Mutating a nanobody against a bacterial AP2 domain-containing protein

The target was a bacterial AP2 domain-containing protein, possibly just one domain of it: MDSLIHEFAKQIRDADGHLYKARVLGRQRGDGTWIGWIEFSPRGTGGVVRRTKRETTQPSRNALRYWASGVQQTYLEGALERALHA

The starting nanobody, numbered sequentially along the chain: QVQLQESGGGLVQPGGSLRLSCAASGRTSSNYLMGWFRQAPGKGREFVASIFWIGGFTDYTDSVKGRFTISRDNAKNTMYLQMNNLKPEDTATYYCARPTPFPPDYSEGGWGHWGQGTQVTVSS

Modelled complex:
């Protein structure tokens, strides 16, 4: 089951000017480690949620949350491009 | 710089208890994560437990849930691991650690601050 790890306060704009809200989701794997990825939800109606592949693997949920709290805007911009054009 | 010092390890019979301490020194200007890892002979380090210094949210690896309790004492700048109902498979060197900010995708190596370790041996 996917867990919400972190919500980013700033919105992210794609190359066409569309706005998204970003959040980190995570899931514990069978070996006990946690994978995290970033979900981008379009602002407004009718848009499709976009997701990156795994962005990080961390030893615990708290470590994943700590990772997420350090993510900067420039990383999110790159992650959005990965989610849109994967 | 953060410096970490473990203590409280020892030899104990199965079913026994130990309490590990990790004294931390250095500046803490923001909420930070600390954790315990352990390493058995011939194996890699594995995650045991972690705690956020502010808020006190905890995580545990499944094999220790219900038996181990992580805690901290802000006044003493010390983290603890209370280990109950110890089993031979808990035998390991126990390390306290703290991650670097925004660690890259990697194993225990993203935890950049480590103590020297304290030995826990559970033997009949």
């Amino acid at each position: 089951m996917d867990s919400l790890i972190h919500e980013f306060a700033k919105q992210i704009r794609d190359a066409d000017g569309h706005l998204y809200k970003a959040r980190v989701l995570g899931r514990q794997r069978g070996d006990g480690t946690w994978i995290g990825w970033i979900e981008f939800s379009p602002r407004g109606t009718g848009g499709v949620v976009r997701r990156t592949k795994r962005e990080t693997t961390q030893p615990s949920r708290n470590a994943l949350r700590y990772w997420a709290s350090g993510v900067q805007q420039t990383y999110l911009e790159g992650a959005l491009e990965r989610a849109l054009h994967a | 710089q953060v410096q970490l010092q473990e203590s409280g390890g020892g030899l104990v019979q199965p079913g026994g208890s130990l309490r590990l301490s990790c004294a931390a020194s250095g500046r803490t200007s923001s909420n930070y994560l600390m954790g315990w890892f352990r390493q058995a002979p011939g194996k890699g380090r594995e995650f045991v437990a972690s705690i956020f210094w502010i808020g006190g949210f905890t995580d545990y690896t499944d094999s220790v849930k219900g038996r181990f309790t992580i805690s901290r004492d802000n006044a003493k700048n010390t983290m603890y691991l209370q280990m109950n109902n110890l089993k031979p498979e808990d035998t390991a060197t126990y390390y306290c650690a703290r991650p670097t900010p925004f660690p890259p995708d990697y194993s225990e190596g993203g935890w950049g601050h480590w103590g020297q370790g304290t030995q826990v041996t559970v033997s009949s």

All structures and binding outcomes here were computed, not measured.

With Pro101 to Ile and Tyr106 to Gln engineered into the binder's CDR3, the target was predicted to find it a looser partner. Pro101 had only grazed target Tyr66, and Tyr106 had no consistent contact. The variant could not be placed reliably, and those sparse contacts did not explain why. The starting design remained the template, the best design so far.

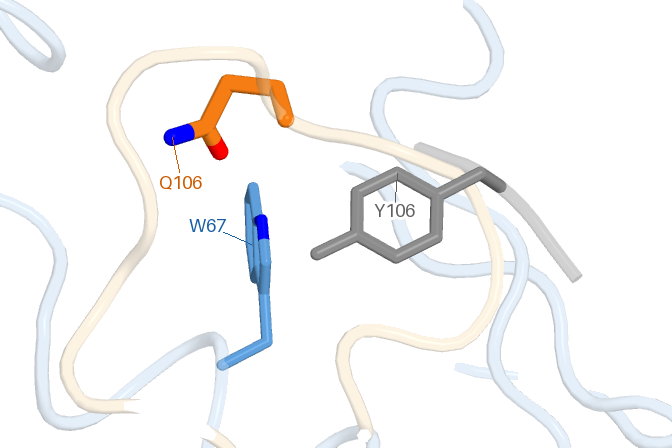
Tyr106 to Gln laid onto the template's pose near target Trp67, with the old side chain gray, the new one orange and target residues blue. The close-ups each come from a single predicted structure, whose polar contacts are dashed; the discussion ignores those that don't recur across predictions.

Due to Ser50 to Tyr and Phe52 to Ser in CDR2, the modelled interaction was undermined. Ser50 had hydrogen-bonded to target Asn62, while Phe52 lay against target Asn62, Arg65 and Tyr66. No dependable pose emerged, and the pair was dropped. Crowding at 50 or the missing ring at 52 could have been responsible.

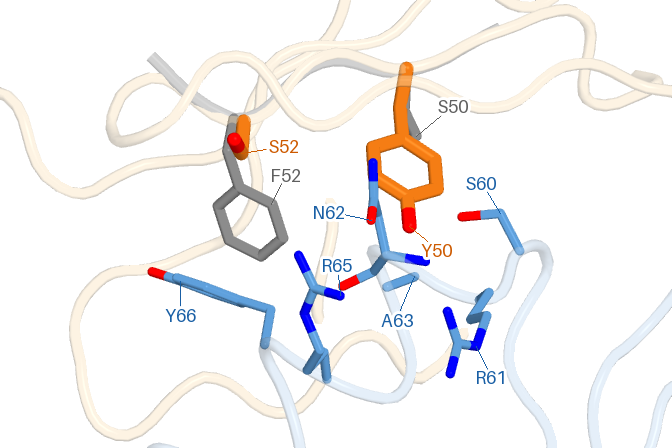
Ser50 to Tyr and Phe52 to Ser laid onto the template's pose, around target Asn62, Arg65 and Tyr66.

The predicted outcome of Ser50 to Gly and Thr58 to Tyr, also in CDR2, was a loss of engagement. Glycine removed the hydroxyl that had bonded to target Asn62, and tyrosine added bulk where Thr58 had just brushed that residue. With the binding pose uncertain, neither mutation could be singled out, and the template stayed.

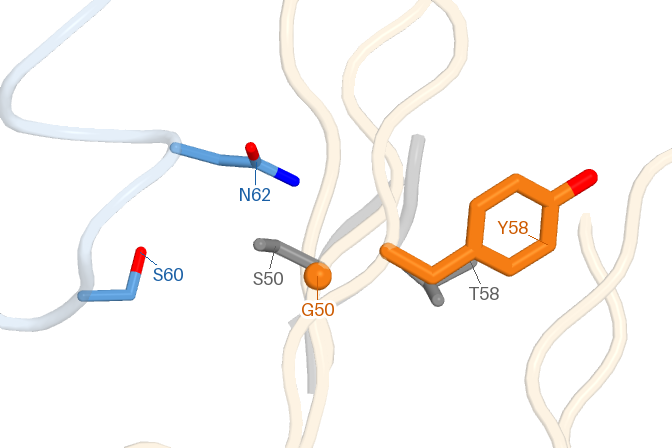
Ser50 to Gly and Thr58 to Tyr laid onto the template's pose, beside target Ser60 and Asn62.

Variant Pro103 to Ala, in CDR3, was predicted to be strongly affinity-enhancing. The proline had made no lasting contact, but Ala103 hydrogen-bonded through its backbone to target Gln58 and Trp67. Binder Tyr106 also joined in, pairing backbone to backbone with target Thr57 and resting against target Gln58 and Pro59. Proline restricts the chain and lacks an amide hydrogen, so replacing it probably let the loop settle along the target's strand. This became the template.

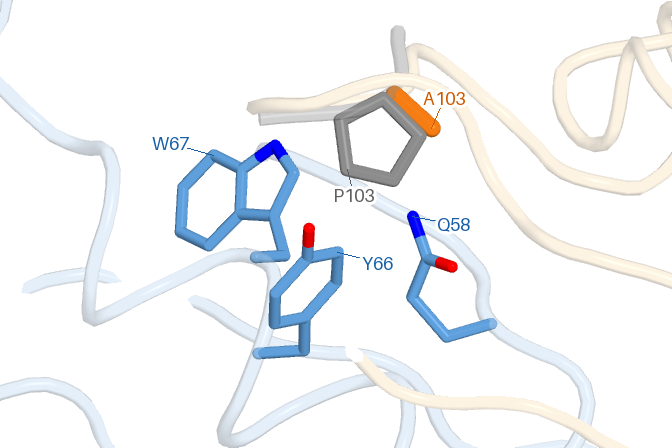
Pro103 to Ala with target Gln58, Tyr66 and Trp67.

Under the variant combining Pro99 to Leu, Pro101 to Arg and Trp111 to Tyr, all in CDR3, the computed interaction was favoured. Leu99 kept the proline's contact with target Tyr66. Arg101 reached further than its predecessor, lying against target Tyr66 and Gly70 and hydrogen-bonding to target Ser69. Tyr111 gave up the tryptophan's contact with target Ala63, stayed on target Pro59, and gained packing and a hydrogen bond with target Gln58. The added polar contacts plausibly helped, though the credit could not be divided. All three mutations were carried forward.

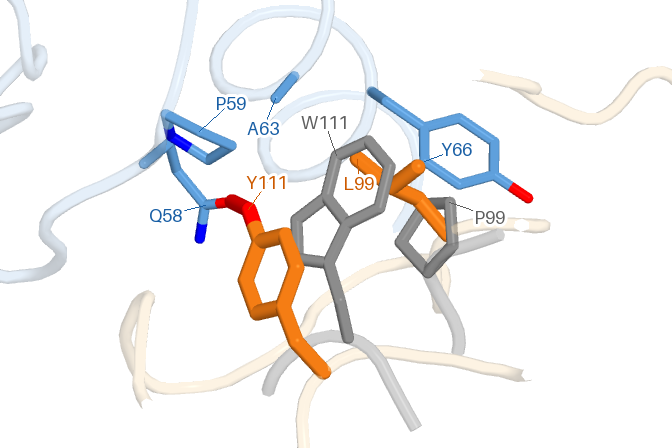
Trp111 to Tyr and Pro99 to Leu with target Gln58, Pro59, Ala63 and Tyr66.

When the binder carried Tyr106 to Trp and Ser107 to Gly in CDR3, its predicted affinity rose. Trp106 kept the backbone pairing with target Thr57 and the contacts with target Gln58 and Pro59, while position 107 had no stable contact before or after. Elsewhere, binder Asp105 gained a hydrogen bond to target Thr56, binder Phe52 met target Arg65, and binder Arg101 leaned on target Ser69, although binder Tyr111 stopped packing against target Gln58. A broader ring or a more flexible backbone may have seated the loop better. Both mutations entered the template.

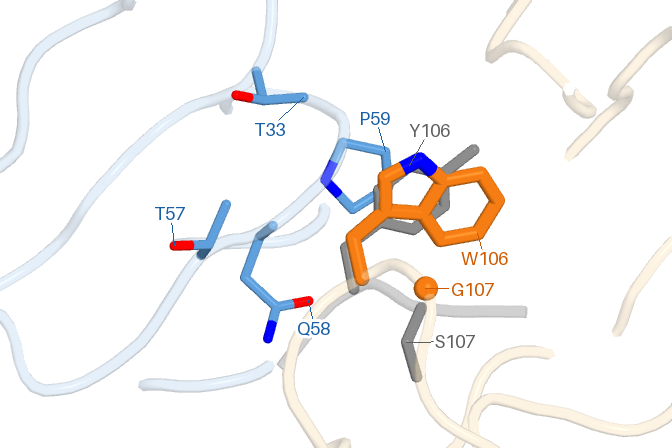
Tyr106 to Trp and Ser107 to Gly with target Thr33, Thr57, Gln58 and Pro59.

With Asp59 to Ser engineered into CDR2, the target was expected to hold the binder more loosely. The aspartate had hydrogen-bonded to target Ser60 and to the backbone of target Arg61 and Asn62. Serine only rested against Asn62, and binder Ser50 lost its own bond to that residue. A carboxylate suits the exposed backbone amides at the start of a helix, and a short hydroxyl apparently could not substitute. Asp59 was retained.

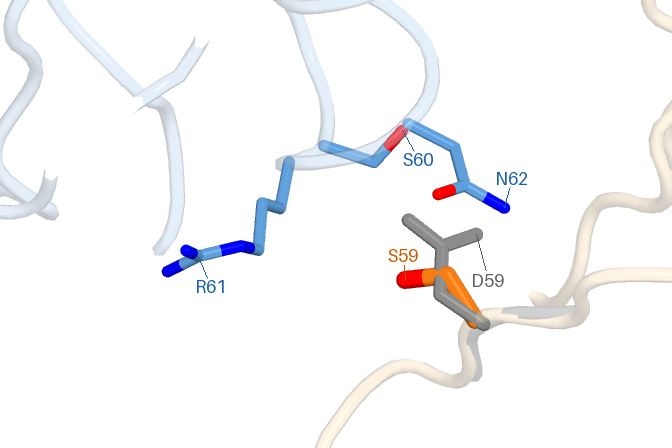
Asp59 to Ser with target Ser60, Arg61 and Asn62.

Due to Tyr111 to Glu in CDR3, the predicted interaction was severely undermined. The tyrosine had hydrogen-bonded to target Gln58 and covered target Pro59, whereas the variant had no trustworthy pose. Tryptophan and tyrosine had both lain on that proline, suggesting that it favoured an aromatic face over a charge. The template kept Tyr111.

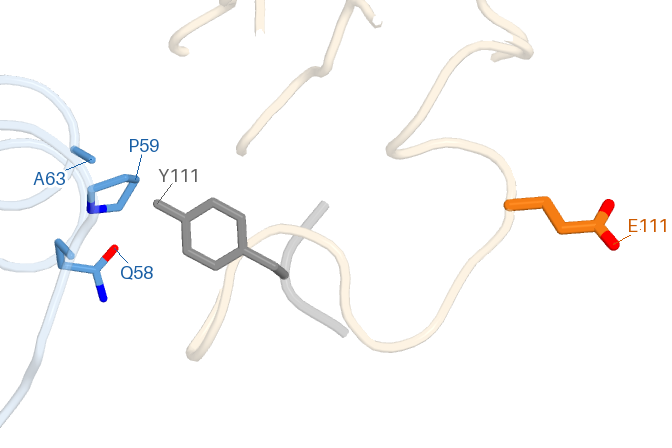
Tyr111 to Glu laid onto the template's pose, near target Gln58, Pro59 and Ala63.

The computed outcome of Thr100 to Trp, in CDR3, was a large loss of engagement. Thr100 had only skimmed target Tyr66, and the variant could not be positioned with any certainty. That light contact explained little, though the bulky indole may have disturbed the loop between binder Leu99 and Arg101. The mutation was discarded.

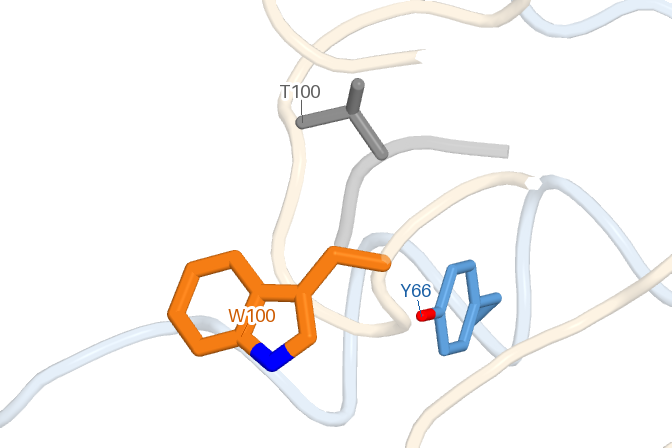
Thr100 to Trp laid onto the template's pose, beside target Tyr66.

Variant Tyr32 to Ile in CDR1 with Phe57 to Asp in CDR2 was predicted to be affinity-enhancing. Position 32 stayed at the fringe of target Tyr66. Phe57 had made a backbone hydrogen bond to target Asn62, while Asp57 formed a salt bridge with target Arg65. The gain came despite the loss of hydrogen bonds from binder Ser50 to target Asn62 and from the backbone of binder Leu99 to target Tyr66. The charge pairing was an attractive explanation, but it was not tested alone. Both mutations joined the template.

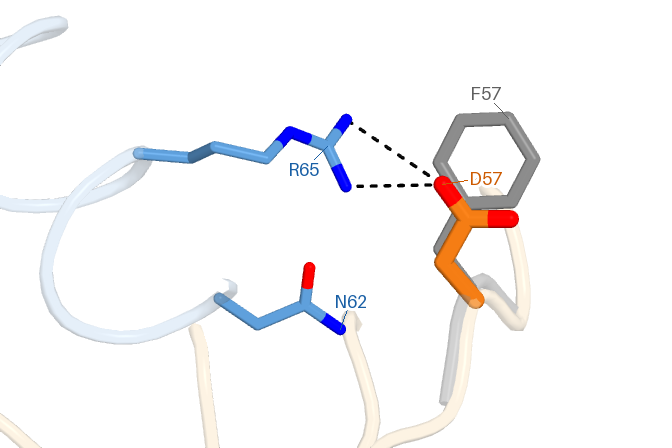
Phe57 to Asp with target Asn62 and Arg65.

Under the CDR2 variant Thr58 to Val and Asp59 to Arg, the modelled interaction was heavily disfavoured. The backbone of Thr58 had bonded to target Asn62, and Asp59 had held target Ser60, Arg61 and Asn62. No credible pose was found. Arginine was probably a poor match for backbone amides flanked by the target's own arginines, although the valine may also have contributed. Neither was kept.

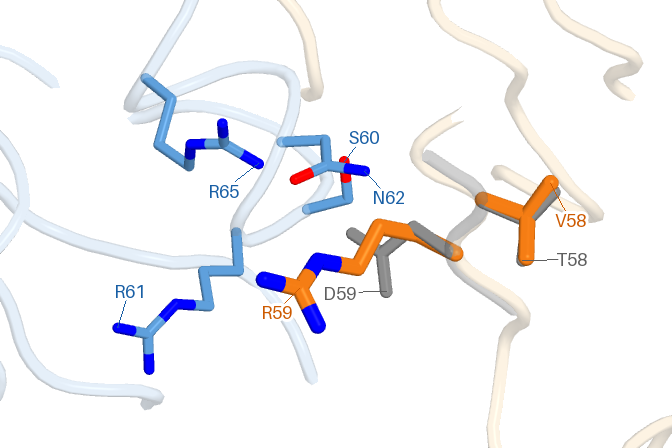
Asp59 to Arg and Thr58 to Val laid onto the template's pose, by target Ser60, Arg61, Asn62 and Arg65.

When the binder carried Leu33 to Met in CDR1 and Asp59 to His in CDR2, its predicted affinity fell sharply. Leu33 had nestled against target Asn62, Ala63 and Tyr66, and histidine took away the carboxylate that bonded to target Ser60, Arg61 and Asn62. The variant's placement was unreliable. The result fitted a preference for aspartate at 59 but did not clear the methionine, and the template was unchanged.

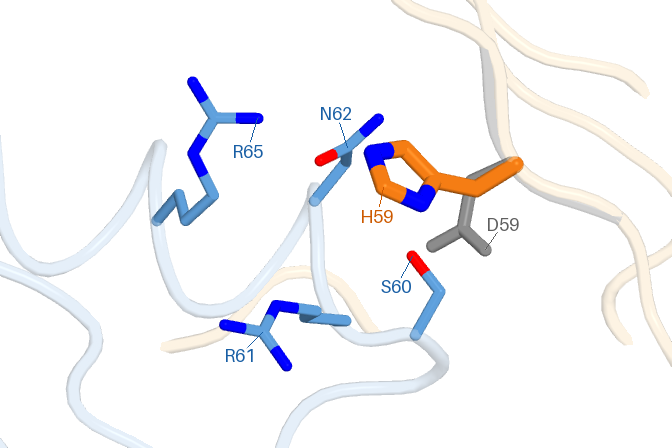
Asp59 to His laid onto the template's pose, by target Ser60, Arg61, Asn62 and Arg65.

With Phe52 to Asn engineered into CDR2, the target was predicted to find the binder a looser partner. The ring had rested against target Asn62 and Tyr66, but asparagine made no persistent contact. New hydrogen bonds from the backbone of binder Asn31 to target Tyr66, and from binder Arg101 to the backbone of target Ser69, did not compensate. As with the earlier serine, a small polar residue seemed unable to cover this face of the helix. Phe52 stayed.

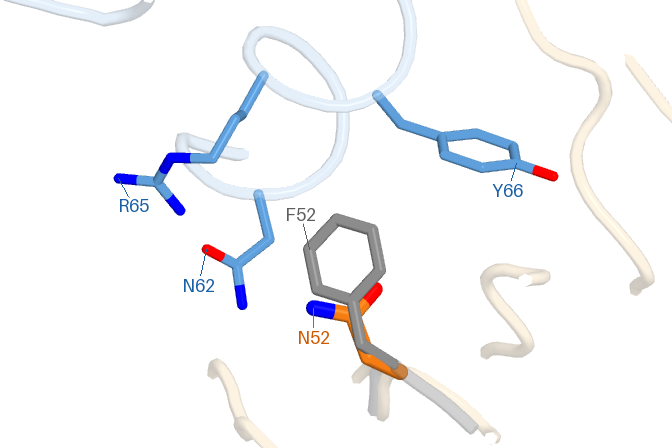
Phe52 to Asn with target Asn62, Arg65 and Tyr66.

After Ser50 to Asn in CDR2, the computed interaction was essentially undisturbed. By now Ser50 only brushed target Ser60 and Asn62, and asparagine hydrogen-bonded to both. Binder Asp57 also gained a backbone bond to target Asn62, and binder Asp59 settled against target Ser60. The new bonds may have merely repaid the cost of stripping water from polar groups. The template kept serine.

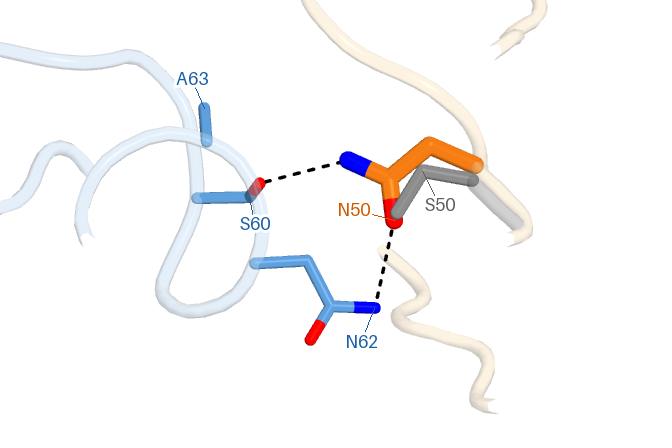
Ser50 to Asn with target Ser60, Asn62 and Ala63.

The predicted outcome of Arg101 to Lys, in CDR3, was no appreciable change in engagement. Lysine still lay along target Tyr66 and Gly70 but lost arginine's packing and hydrogen bond with target Ser69. That suggested the long side chain's contact with the helix mattered more than the bond at its tip. Arg101 remained in the template.

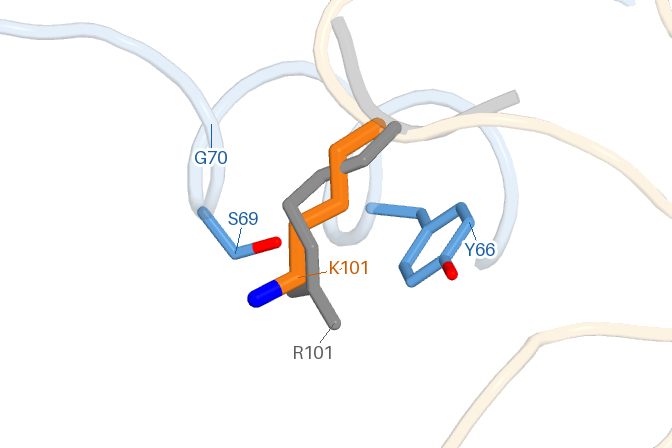
Arg101 to Lys with target Tyr66, Ser69 and Gly70.

Variant Leu33 to Tyr in CDR1 with Pro104 to Thr in CDR3 was predicted to be strongly affinity-lowering. Tyr33 kept leucine's contacts with target Asn62, Ala63 and Tyr66, and added hydrogen bonds to target Ser60 and the backbone of target Ala63. However, Thr104 lost the proline's backbone bond to target Gln58, as did binder Ala103, and binder Leu99 came off target Tyr66. CDR3 seemed to have been unseated, whether by the larger ring or by losing a proline that shaped it. The pair was rejected.

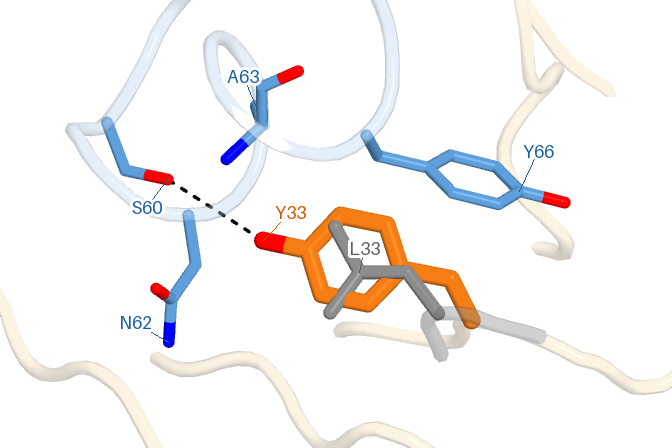
Leu33 to Tyr with target Ser60, Asn62, Ala63 and Tyr66.

Under the Phe102 to Tyr variant, in CDR3, the predicted interaction was disfavoured. Phenylalanine had touched target Trp67, Gly70, Val71 and Tyr75, while tyrosine retained only Gly70 and Val71. The added hydroxyl probably fitted poorly in this hydrophobic patch and shifted the ring away from the target's aromatics. Phe102 was kept.

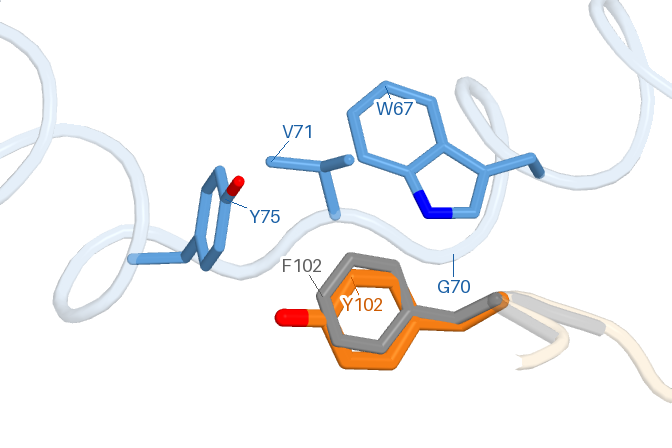
Phe102 to Tyr with target Trp67, Gly70, Val71 and Tyr75.

The best design overall was therefore the template carrying Tyr32 to Ile, Phe57 to Asp, Pro99 to Leu, Pro101 to Arg, Pro103 to Ala, Tyr106 to Trp, Ser107 to Gly and Trp111 to Tyr. It was predicted to bind far better than the start, with a confidently modelled interface.

Its sequence: QVQLQESGGGLVQPGGSLRLSCAASGRTSSNILMGWFRQAPGKGREFVASIFWIGGDTDYTDSVKGRFTISRDNAKNTMYLQMNNLKPEDTATYYCARLTRFAPDWGEGGYGHWGQGTQVTVSS

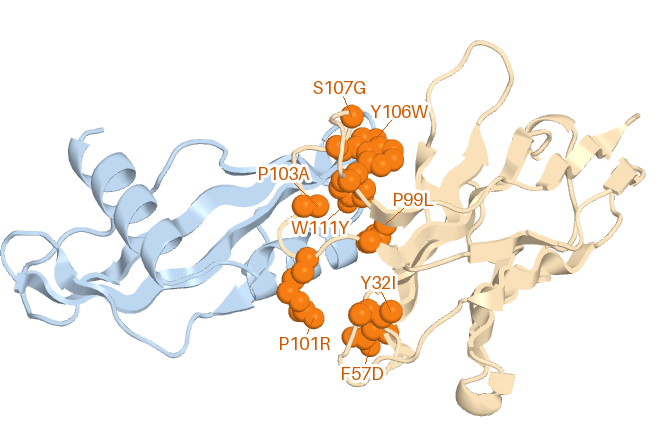
The whole final complex, with the target pale blue, the binder pale orange and side chains that differ from the start as orange spheres.

Taken together, the predictions favoured a CDR3 able to lay its backbone along the target's strand. Binder Ala103 and Pro104 bonded to target Gln58, Trp106 paired with target Thr57, and Asp105 bonded to target Thr56 and Thr57 while forming a salt bridge with target Arg54. Target Pro59 was covered by aromatics: binder Trp106 and Tyr111, plus framework Phe37 and Phe47.

Along the target's helix, the models favoured aspartate at binder 59 for target Ser60 to Asn62, and the best design had another at 57 facing target Arg65. Target Tyr66 was surrounded by binder Leu33, Phe52, Leu99 and either Arg or Lys at 101, while the patch around target Trp67 and Tyr75 preferred phenylalanine to tyrosine at binder 102.

On the binder, the predictions argued against proline at 103, tryptophan at 100, glutamate at 111, a small polar residue at 52, and giving up Asp59. Extra hydrogen bonds alone did not guarantee a predicted gain, especially when CDR3 lost its hold on the target's strand.